Interviewer: The starting design is a nanobody against a CBS domain-containing protein from Maricaulis.

The target sequence is MQVKDIMTPNATTIQTGASLTRAAYLMRDANIGFIPVVDGKRLVGIITDRDIVIRAVADNRPATEKTVGDFMSDRPVCCQEDDDVNDVVRKMEKYRVRRLPVIDDNHTIVGVVALGDIAQRMSHAVSGELLSTVSRHGDLVA

The nanobody sequence is DVQLQASGGGSVQAGGSLRLSCVASQNIFTRATMGWYRQVPGSQRERVALIYRGWVTYAGSVEGRFTISRDNAKNSIYLQMNNLKPEDSAVYYCRASWKKTYWGQGTQVTVSS

A model of the two together, with the target as the first chain:
Amino acid sequence: MQVKDIMTPNATTIQTGASLTRAAYLMRDANIGFIPVVDGKRLVGIITDRDIVIRAVADNRPATEKTVGDFMSDRPVCCQEDDDVNDVVRKMEKYRVRRLPVIDDNHTIVGVVALGDIAQRMSHAVSGELLSTVSRHGDLVA
Amino acid sequence: DVQLQASGGGSVQAGGSLRLSCVASQNIFTRATMGWYRQVPGSQRERVALIYRGWVTYAGSVEGRFTISRDNAKNSIYLQMNNLKPEDSAVYYCRASWKKTYWGQGTQVTVSS
Repeated sequence: MQVKDIMTPNATTIQTGASLTRAAYLMRDANIGFIPVVDGKRLVGIITDRDIVIRAVADNRPATEKTVGDFMSDRPVCCQEDDDVNDVVRKMEKYRVRRLPVIDDNHTIVGVVALGDIAQRMSHAVSGELLSTVSRHGDLVA
Repeated sequence: DVQLQASGGGSVQAGGSLRLSCVASQNIFTRATMGWYRQVPGSQRERVALIYRGWVTYAGSVEGRFTISRDNAKNSIYLQMNNLKPEDSAVYYCRASWKKTYWGQGTQVTVSS
């Protein structure tokens, strides 16, 4: 099972030169707290609602004076669209993250994968196996 | 046109190390996605490692053993390969991608038991 089979494709992104206000708007409009930061189409970072709160608000810096690039996480952790999902789970554990940006071989952002999406897909596989077993032998279990 | 020259291949016993180098003829490394691929005869080239600015990715089979790095002043990327296994034997190619994809000549890596 590859990341591209589970990821959110065409994820909302933001340019590194955009304002933190634009980032907050996109988060509200899309109901998301994690946005990949790009330069053109190429991944250069991530920004979270936590980044905005901690780095802009707590340091008393106006959100309109700084860009996404100034506050983004520069952690170099991402995954490829053709990566095996089990390897991605191990990477999330190693780096203590619940979401990763997904790139192609040109470092172009193609999606976002979340631990919750992986868990839901695994839960459907387990639920389908349990349902098949229970249907052969009796009662359904939730 | 960009020319990529890979070097540093050779023969080594299992558990050994090698360092591959790739030099570009032009200063493209700050803009390009750079990386290493490998190919065994009769198979497709497979991704080993990619680097773009501070972002790196590795194939699962090499993670923890291989490290990709970049020296922009020398227009070079490197692949440090530690704890080599016979299955790492292949021709290794460097790649640069920005507006076009450029491939270097391969360098042979042979790991004996």

How does it sit on the target?

Designer: All the structures and binding changes here are computed predictions, with no measurement to confirm them. Numbering is sequential along each chain, not by an antibody scheme.

The binder's CDR2 lays Trp55 across the target surface around Val44 and Pro76, Tyr52 against target Arg42 and His107, and Thr57 against target Gln80. CDR1 and CDR3 meet target Arg42 and the loop carrying Asp105 and Asn106. From the framework, Arg47 forms salt bridges to target Asp82, Asp83 and Asp105. This design is our first reference, and any swap that improves on the reference is carried forward.

Interviewer: The first round is S97V, in CDR3. The serine has a backbone hydrogen bond with target Arg42 and another hydrogen bond with Asn106. Would valine tighten or loosen the grip?

Designer: Loosen it, by the prediction. The variant has no reliable pose, so I can only infer that a branched, nonpolar side chain suits this polar spot poorly.

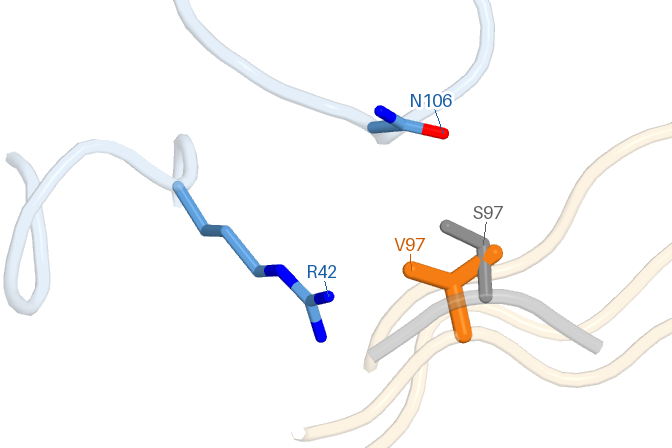
S97V beside target Arg42 and Asn106, with the old side chain gray, the new one orange and target residues blue. Only one of the repeated predictions is pictured each time, with dashes for its possible hydrogen bonds; some don't hold up in repeat predictions, and the text doesn't count them.

Interviewer: S97K replaces that same serine. Is this variant worse at binding than the reference?

Designer: No, it is predicted to be better, and becomes the reference. Lys97 forms a salt bridge with target Asp105 and rests against Asn106. Its neighbours adjust: binder Arg95 trades a hydrogen bond to Asn106 for a salt bridge to Asp105, binder Thr33 gains a hydrogen bond to Asn106, and binder Tyr37 and Arg47 lose their links to Asp105. A long, positive side chain probably suits this acidic loop.

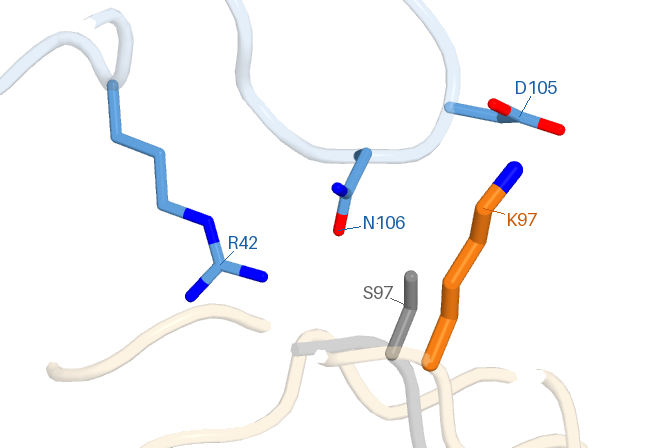
S97K with target Arg42, Asp105 and Asn106.

Interviewer: In CDR2, Thr57 lies against target Gln80 and hydrogen-bonds to it. Tighter or looser binding after T57I?

Designer: Much looser, as modelled, and no dependable pose emerges. Isoleucine is larger and lacks the hydroxyl, so either crowding or the lost hydrogen bond could be responsible.

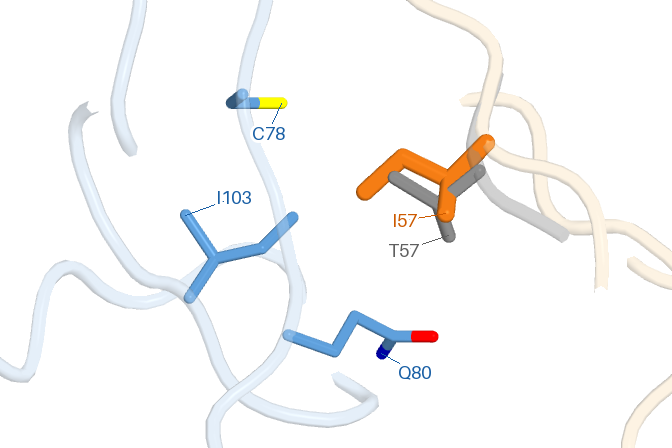
T57I with target Cys78, Gln80 and Ile103.

Interviewer: Leu50, also in CDR2, leans on target Asp105. Which direction does binding move with L50I?

Designer: Sharply downward in the prediction, leaving the binder's placement uncertain. Isoleucine is the same size as leucine but branches closer to the backbone, which suggests that shape matters here.

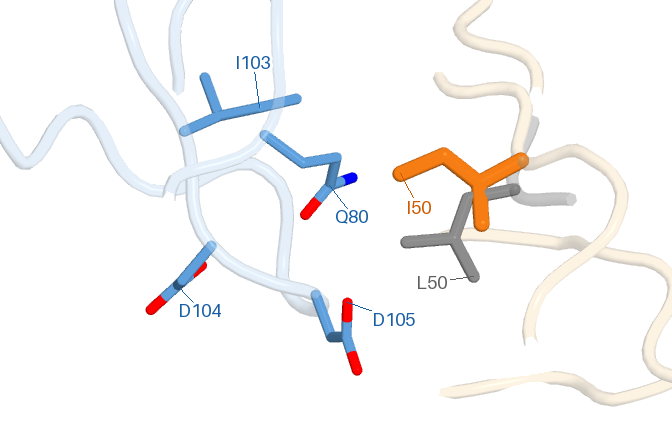
L50I with target Gln80, Ile103, Asp104 and Asp105.

Interviewer: Y52D replaces the CDR2 tyrosine lying against target Arg42 and His107. Does binding get worse or better?

Designer: Far worse, the prediction says, with no trustworthy structure to inspect. Aspartate might look like a partner for the arginine, but it probably cannot replace the broad surface of an aromatic ring.

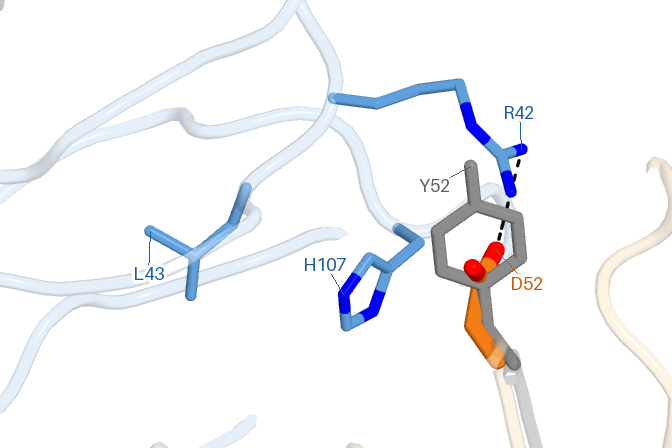
Y52D with target Arg42, Leu43 and His107.

Interviewer: L50K puts lysine in place of the leucine touching target Asp105. Should it be avoided?

Designer: Yes, predicted binding drops steeply, and the complex has no convincing arrangement. A nearby acid does not guarantee a salt bridge. As with isoleucine, the likely cost is losing leucine's particular fit.

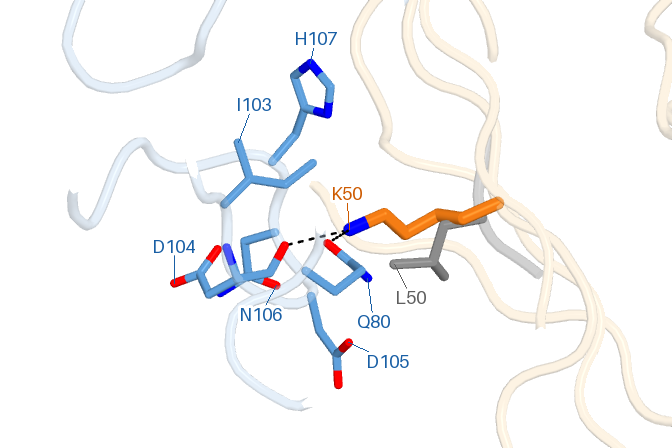
L50K with target Gln80 and the stretch from Ile103 to His107.

Interviewer: In the reference, Trp55 of CDR2 covers target Val44, Gly45, Pro76, Cys78 and His107. Would W55Q tighten or loosen the grip?

Designer: It is expected to loosen it greatly. The new contacts cannot be read with confidence, but a smaller, polar glutamine presumably cannot cover this largely nonpolar patch as tryptophan does.

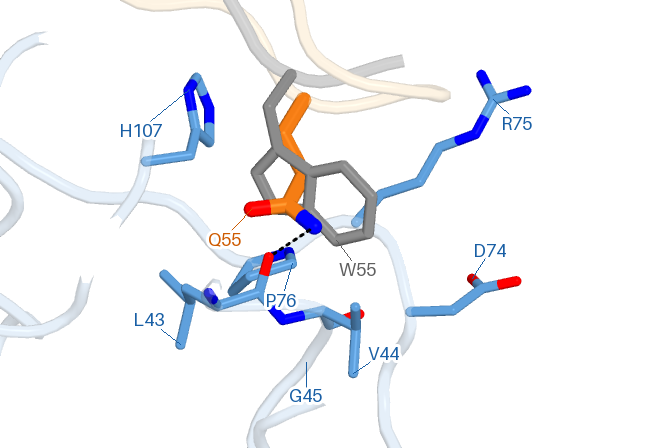
W55Q with target residues including Val44, Gly45, Pro76 and His107.

Interviewer: Y52W changes the tyrosine on target Arg42 and His107 to tryptophan. Does this variant bind worse than the reference?

Designer: No, it binds better in the prediction, so the reference now carries S97K and Y52W. Trp52 keeps both contacts and also reaches target Val44. The larger ring probably buries more nonpolar surface while still offering a flat face to the arginine and histidine.

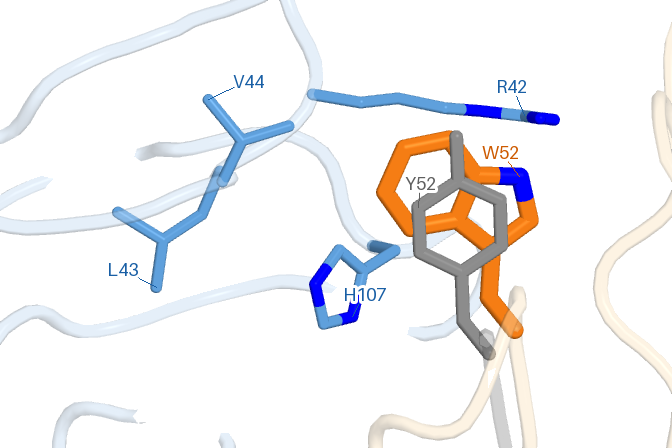
Y52W with target Arg42, Leu43, Val44 and His107.

Interviewer: Binder Lys97 pairs with target Asp105 and touches Asn106. Tighter or looser after K97N?

Designer: Far looser, as computed. Asn97 still touches Asn106 and has a backbone hydrogen bond with target Arg42, but the salt bridges from binder positions 97 and 95 to Asp105 both disappear. Hydrogen bonds return from binder Tyr37 to Asp105 and from binder Arg95 to Asn106, apparently too little to make up for the charge pairing.

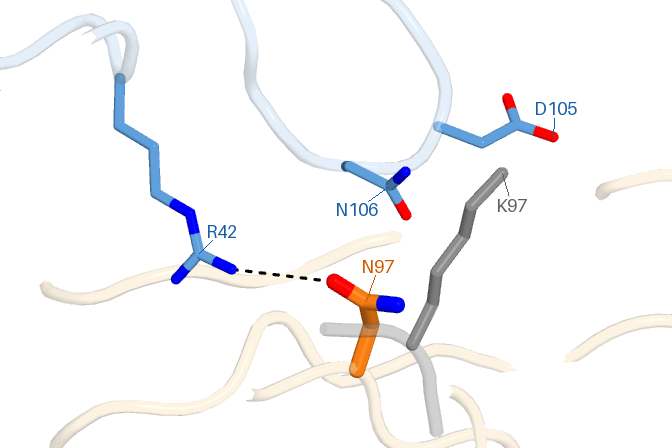
K97N with target Arg42, Asp105 and Asn106.

Interviewer: Tyr58 in CDR2 only grazes target Asp83. Which way does binding move with Y58Q?

Designer: Nowhere much; the prediction stays about flat, and the reference keeps its tyrosine. Glutamine brushes Asp83 just as lightly, so this position probably contributes little to the interface.

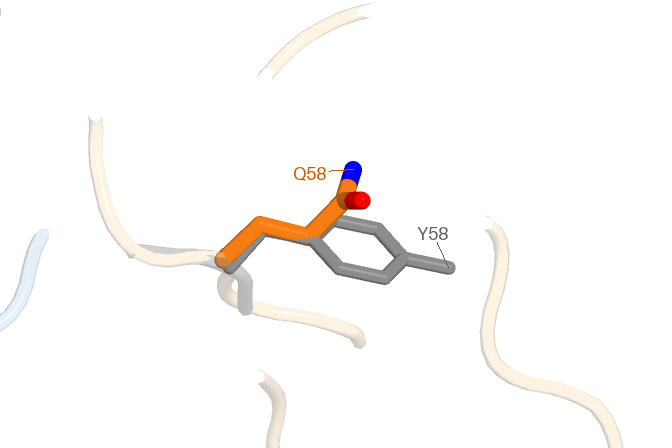
Y58Q, with no target residue close enough to be drawn.

Interviewer: W52A replaces the tryptophan spanning target Arg42, Val44 and His107. Can you tell me whether binding gets worse or better?

Designer: Much worse, according to the prediction, and there is no settled pose. Alanine's lone methyl group would leave most of that surface uncovered.

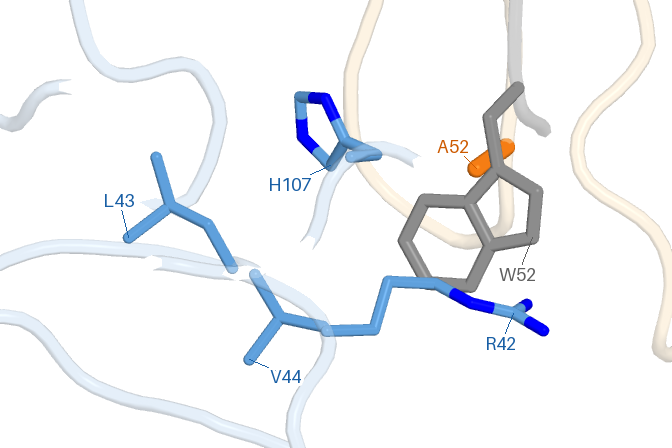
W52A with target Arg42, Leu43, Val44 and His107.

Interviewer: In CDR1, Thr33 sits against target Asn106 and hydrogen-bonds to both its backbone and side chain. Should T33V be avoided?

Designer: No, it boosts predicted binding and joins S97K and Y52W in the reference. Val33 stays against Asn106 but loses the hydrogen bonds, so the contacts do not explain the gain. Possibly valine keeps threonine's shape while avoiding the cost of stripping water from a hydroxyl.

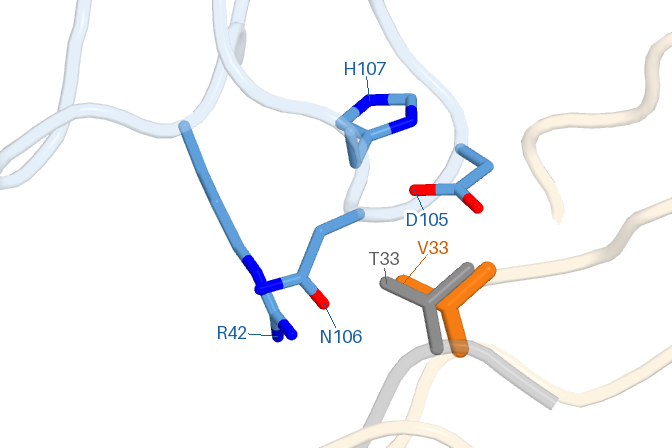
T33V with target Arg42, Asp105, Asn106 and His107.

Interviewer: Would W52N, replacing the ring on target Arg42, Val44 and His107 with an amide, tighten or loosen the grip?

Designer: Loosen it severely, as modelled, with no credible placement for the binder. Asparagine, like aspartate and alanine, is small and has no ring, which points to a need for aromatic bulk here.

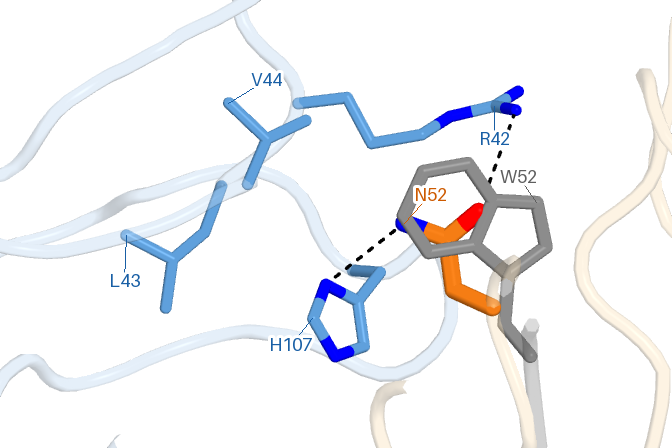
W52N with target Arg42, Leu43, Val44 and His107.

Interviewer: Arg95 in CDR3 forms a salt bridge with target Asp105 and hydrogen-bonds to its backbone. Is the R95M variant worse than the reference?

Designer: Yes, its computed binding is worse. Met95 makes no consistent contact with the target. Methionine is long too, so the missing charge and hydrogen-bond donors are the likely cause.

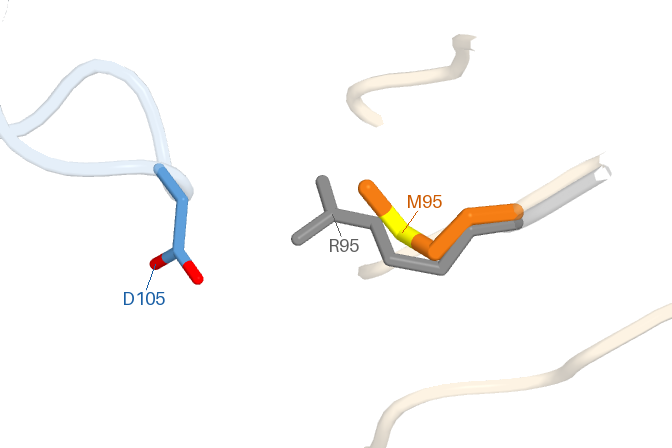
R95M with target Asp105.

Interviewer: Binder Val33 rests on target Asn106. Tighter or looser binding after V33N?

Designer: Looser, the prediction says. Asn33 keeps that contact and even adds a hydrogen bond to the backbone of target Asp105, so the contacts alone do not account for it. The new bond may not repay the cost of burying a polar amide.

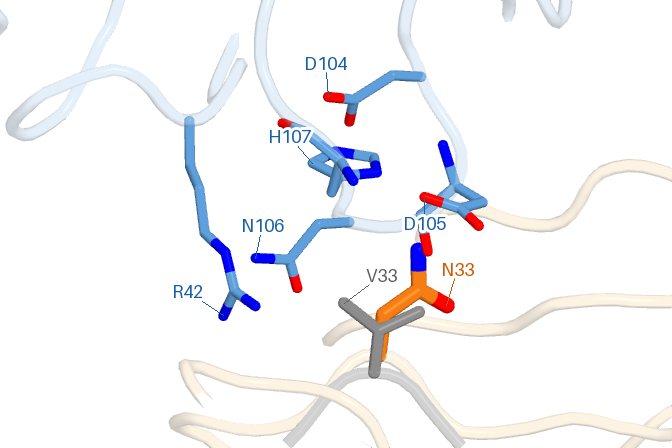
V33N with target Arg42 and the stretch from Asp104 to His107.

Interviewer: This round is T57V, at the threonine that touches and hydrogen-bonds to target Gln80. Which direction does binding take?

Designer: Steeply downward, as predicted. Val57 still touches Gln80, but the hydrogen bond is gone. Since valine is about threonine's size, the missing hydroxyl is the simplest explanation for both this result and isoleucine's. The same exchange is favored at binder position 33, so a hydroxyl's worth seems to depend on its surroundings.

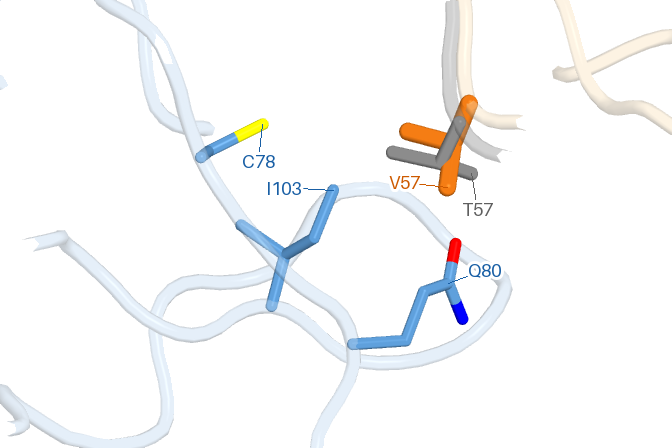
T57V with target Cys78, Gln80 and Ile103.

Interviewer: V33Y puts tyrosine in place of the valine against target Asn106. Does binding get worse or better?

Designer: It is expected to get far worse. No pose is reliable enough to show why, but the large ring probably does not fit beside the target loop.

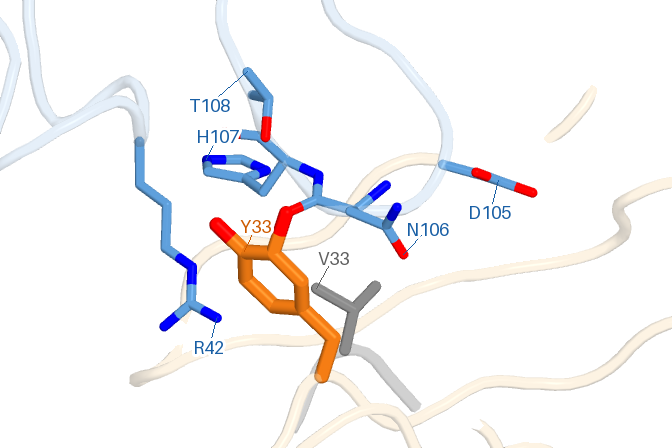
V33Y with target Arg42 and the stretch from Asp105 to Thr108.

Interviewer: Which design comes out best overall?

Designer: The one carrying T33V, Y52W and S97K. It is predicted to bind far better than the start, and its interface is modelled with confidence.

Its sequence is DVQLQASGGGSVQAGGSLRLSCVASQNIFTRAVMGWYRQVPGSQRERVALIWRGWVTYAGSVEGRFTISRDNAKNSIYLQMNNLKPEDSAVYYCRAKWKKTYWGQGTQVTVSS

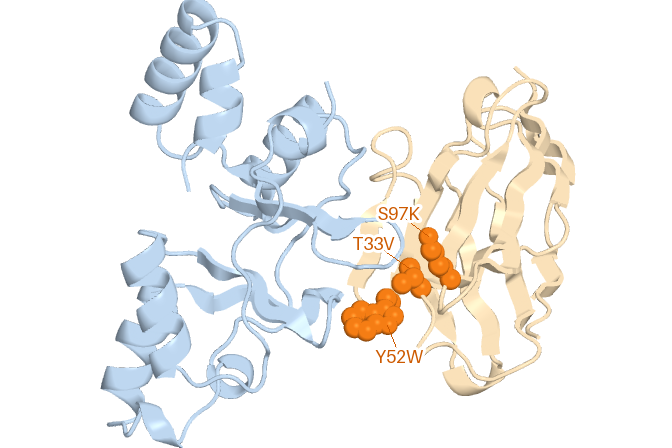
The whole final complex, with the target pale blue, the binder pale orange and the side chains that differ from the start as orange spheres.

Interviewer: So what does this target want from a binder?

Designer: The predictions favor large aromatic side chains in CDR2: Trp52 over target Arg42, Val44 and His107, and Trp55 over the patch around target Val44, Pro76 and Cys78. They favor positive charge in CDR3, with Arg95 and Lys97 both pairing with target Asp105. Elsewhere on the binder, they prefer a compact, nonpolar Val33 against target Asn106, the shape of Leu50 against target Asp105, and the hydroxyl of Thr57 for target Gln80. Binder Arg47 pairs with target Asp82 and Asp83, though no swap tests its importance, and binder position 58 tolerates glutamine.

On the binder, the predictions argue against shrinking the rings at 52 or 55, removing the charge at 95 or 97, losing the hydroxyl at 57, putting isoleucine or lysine at 50, and making 33 polar or bulky.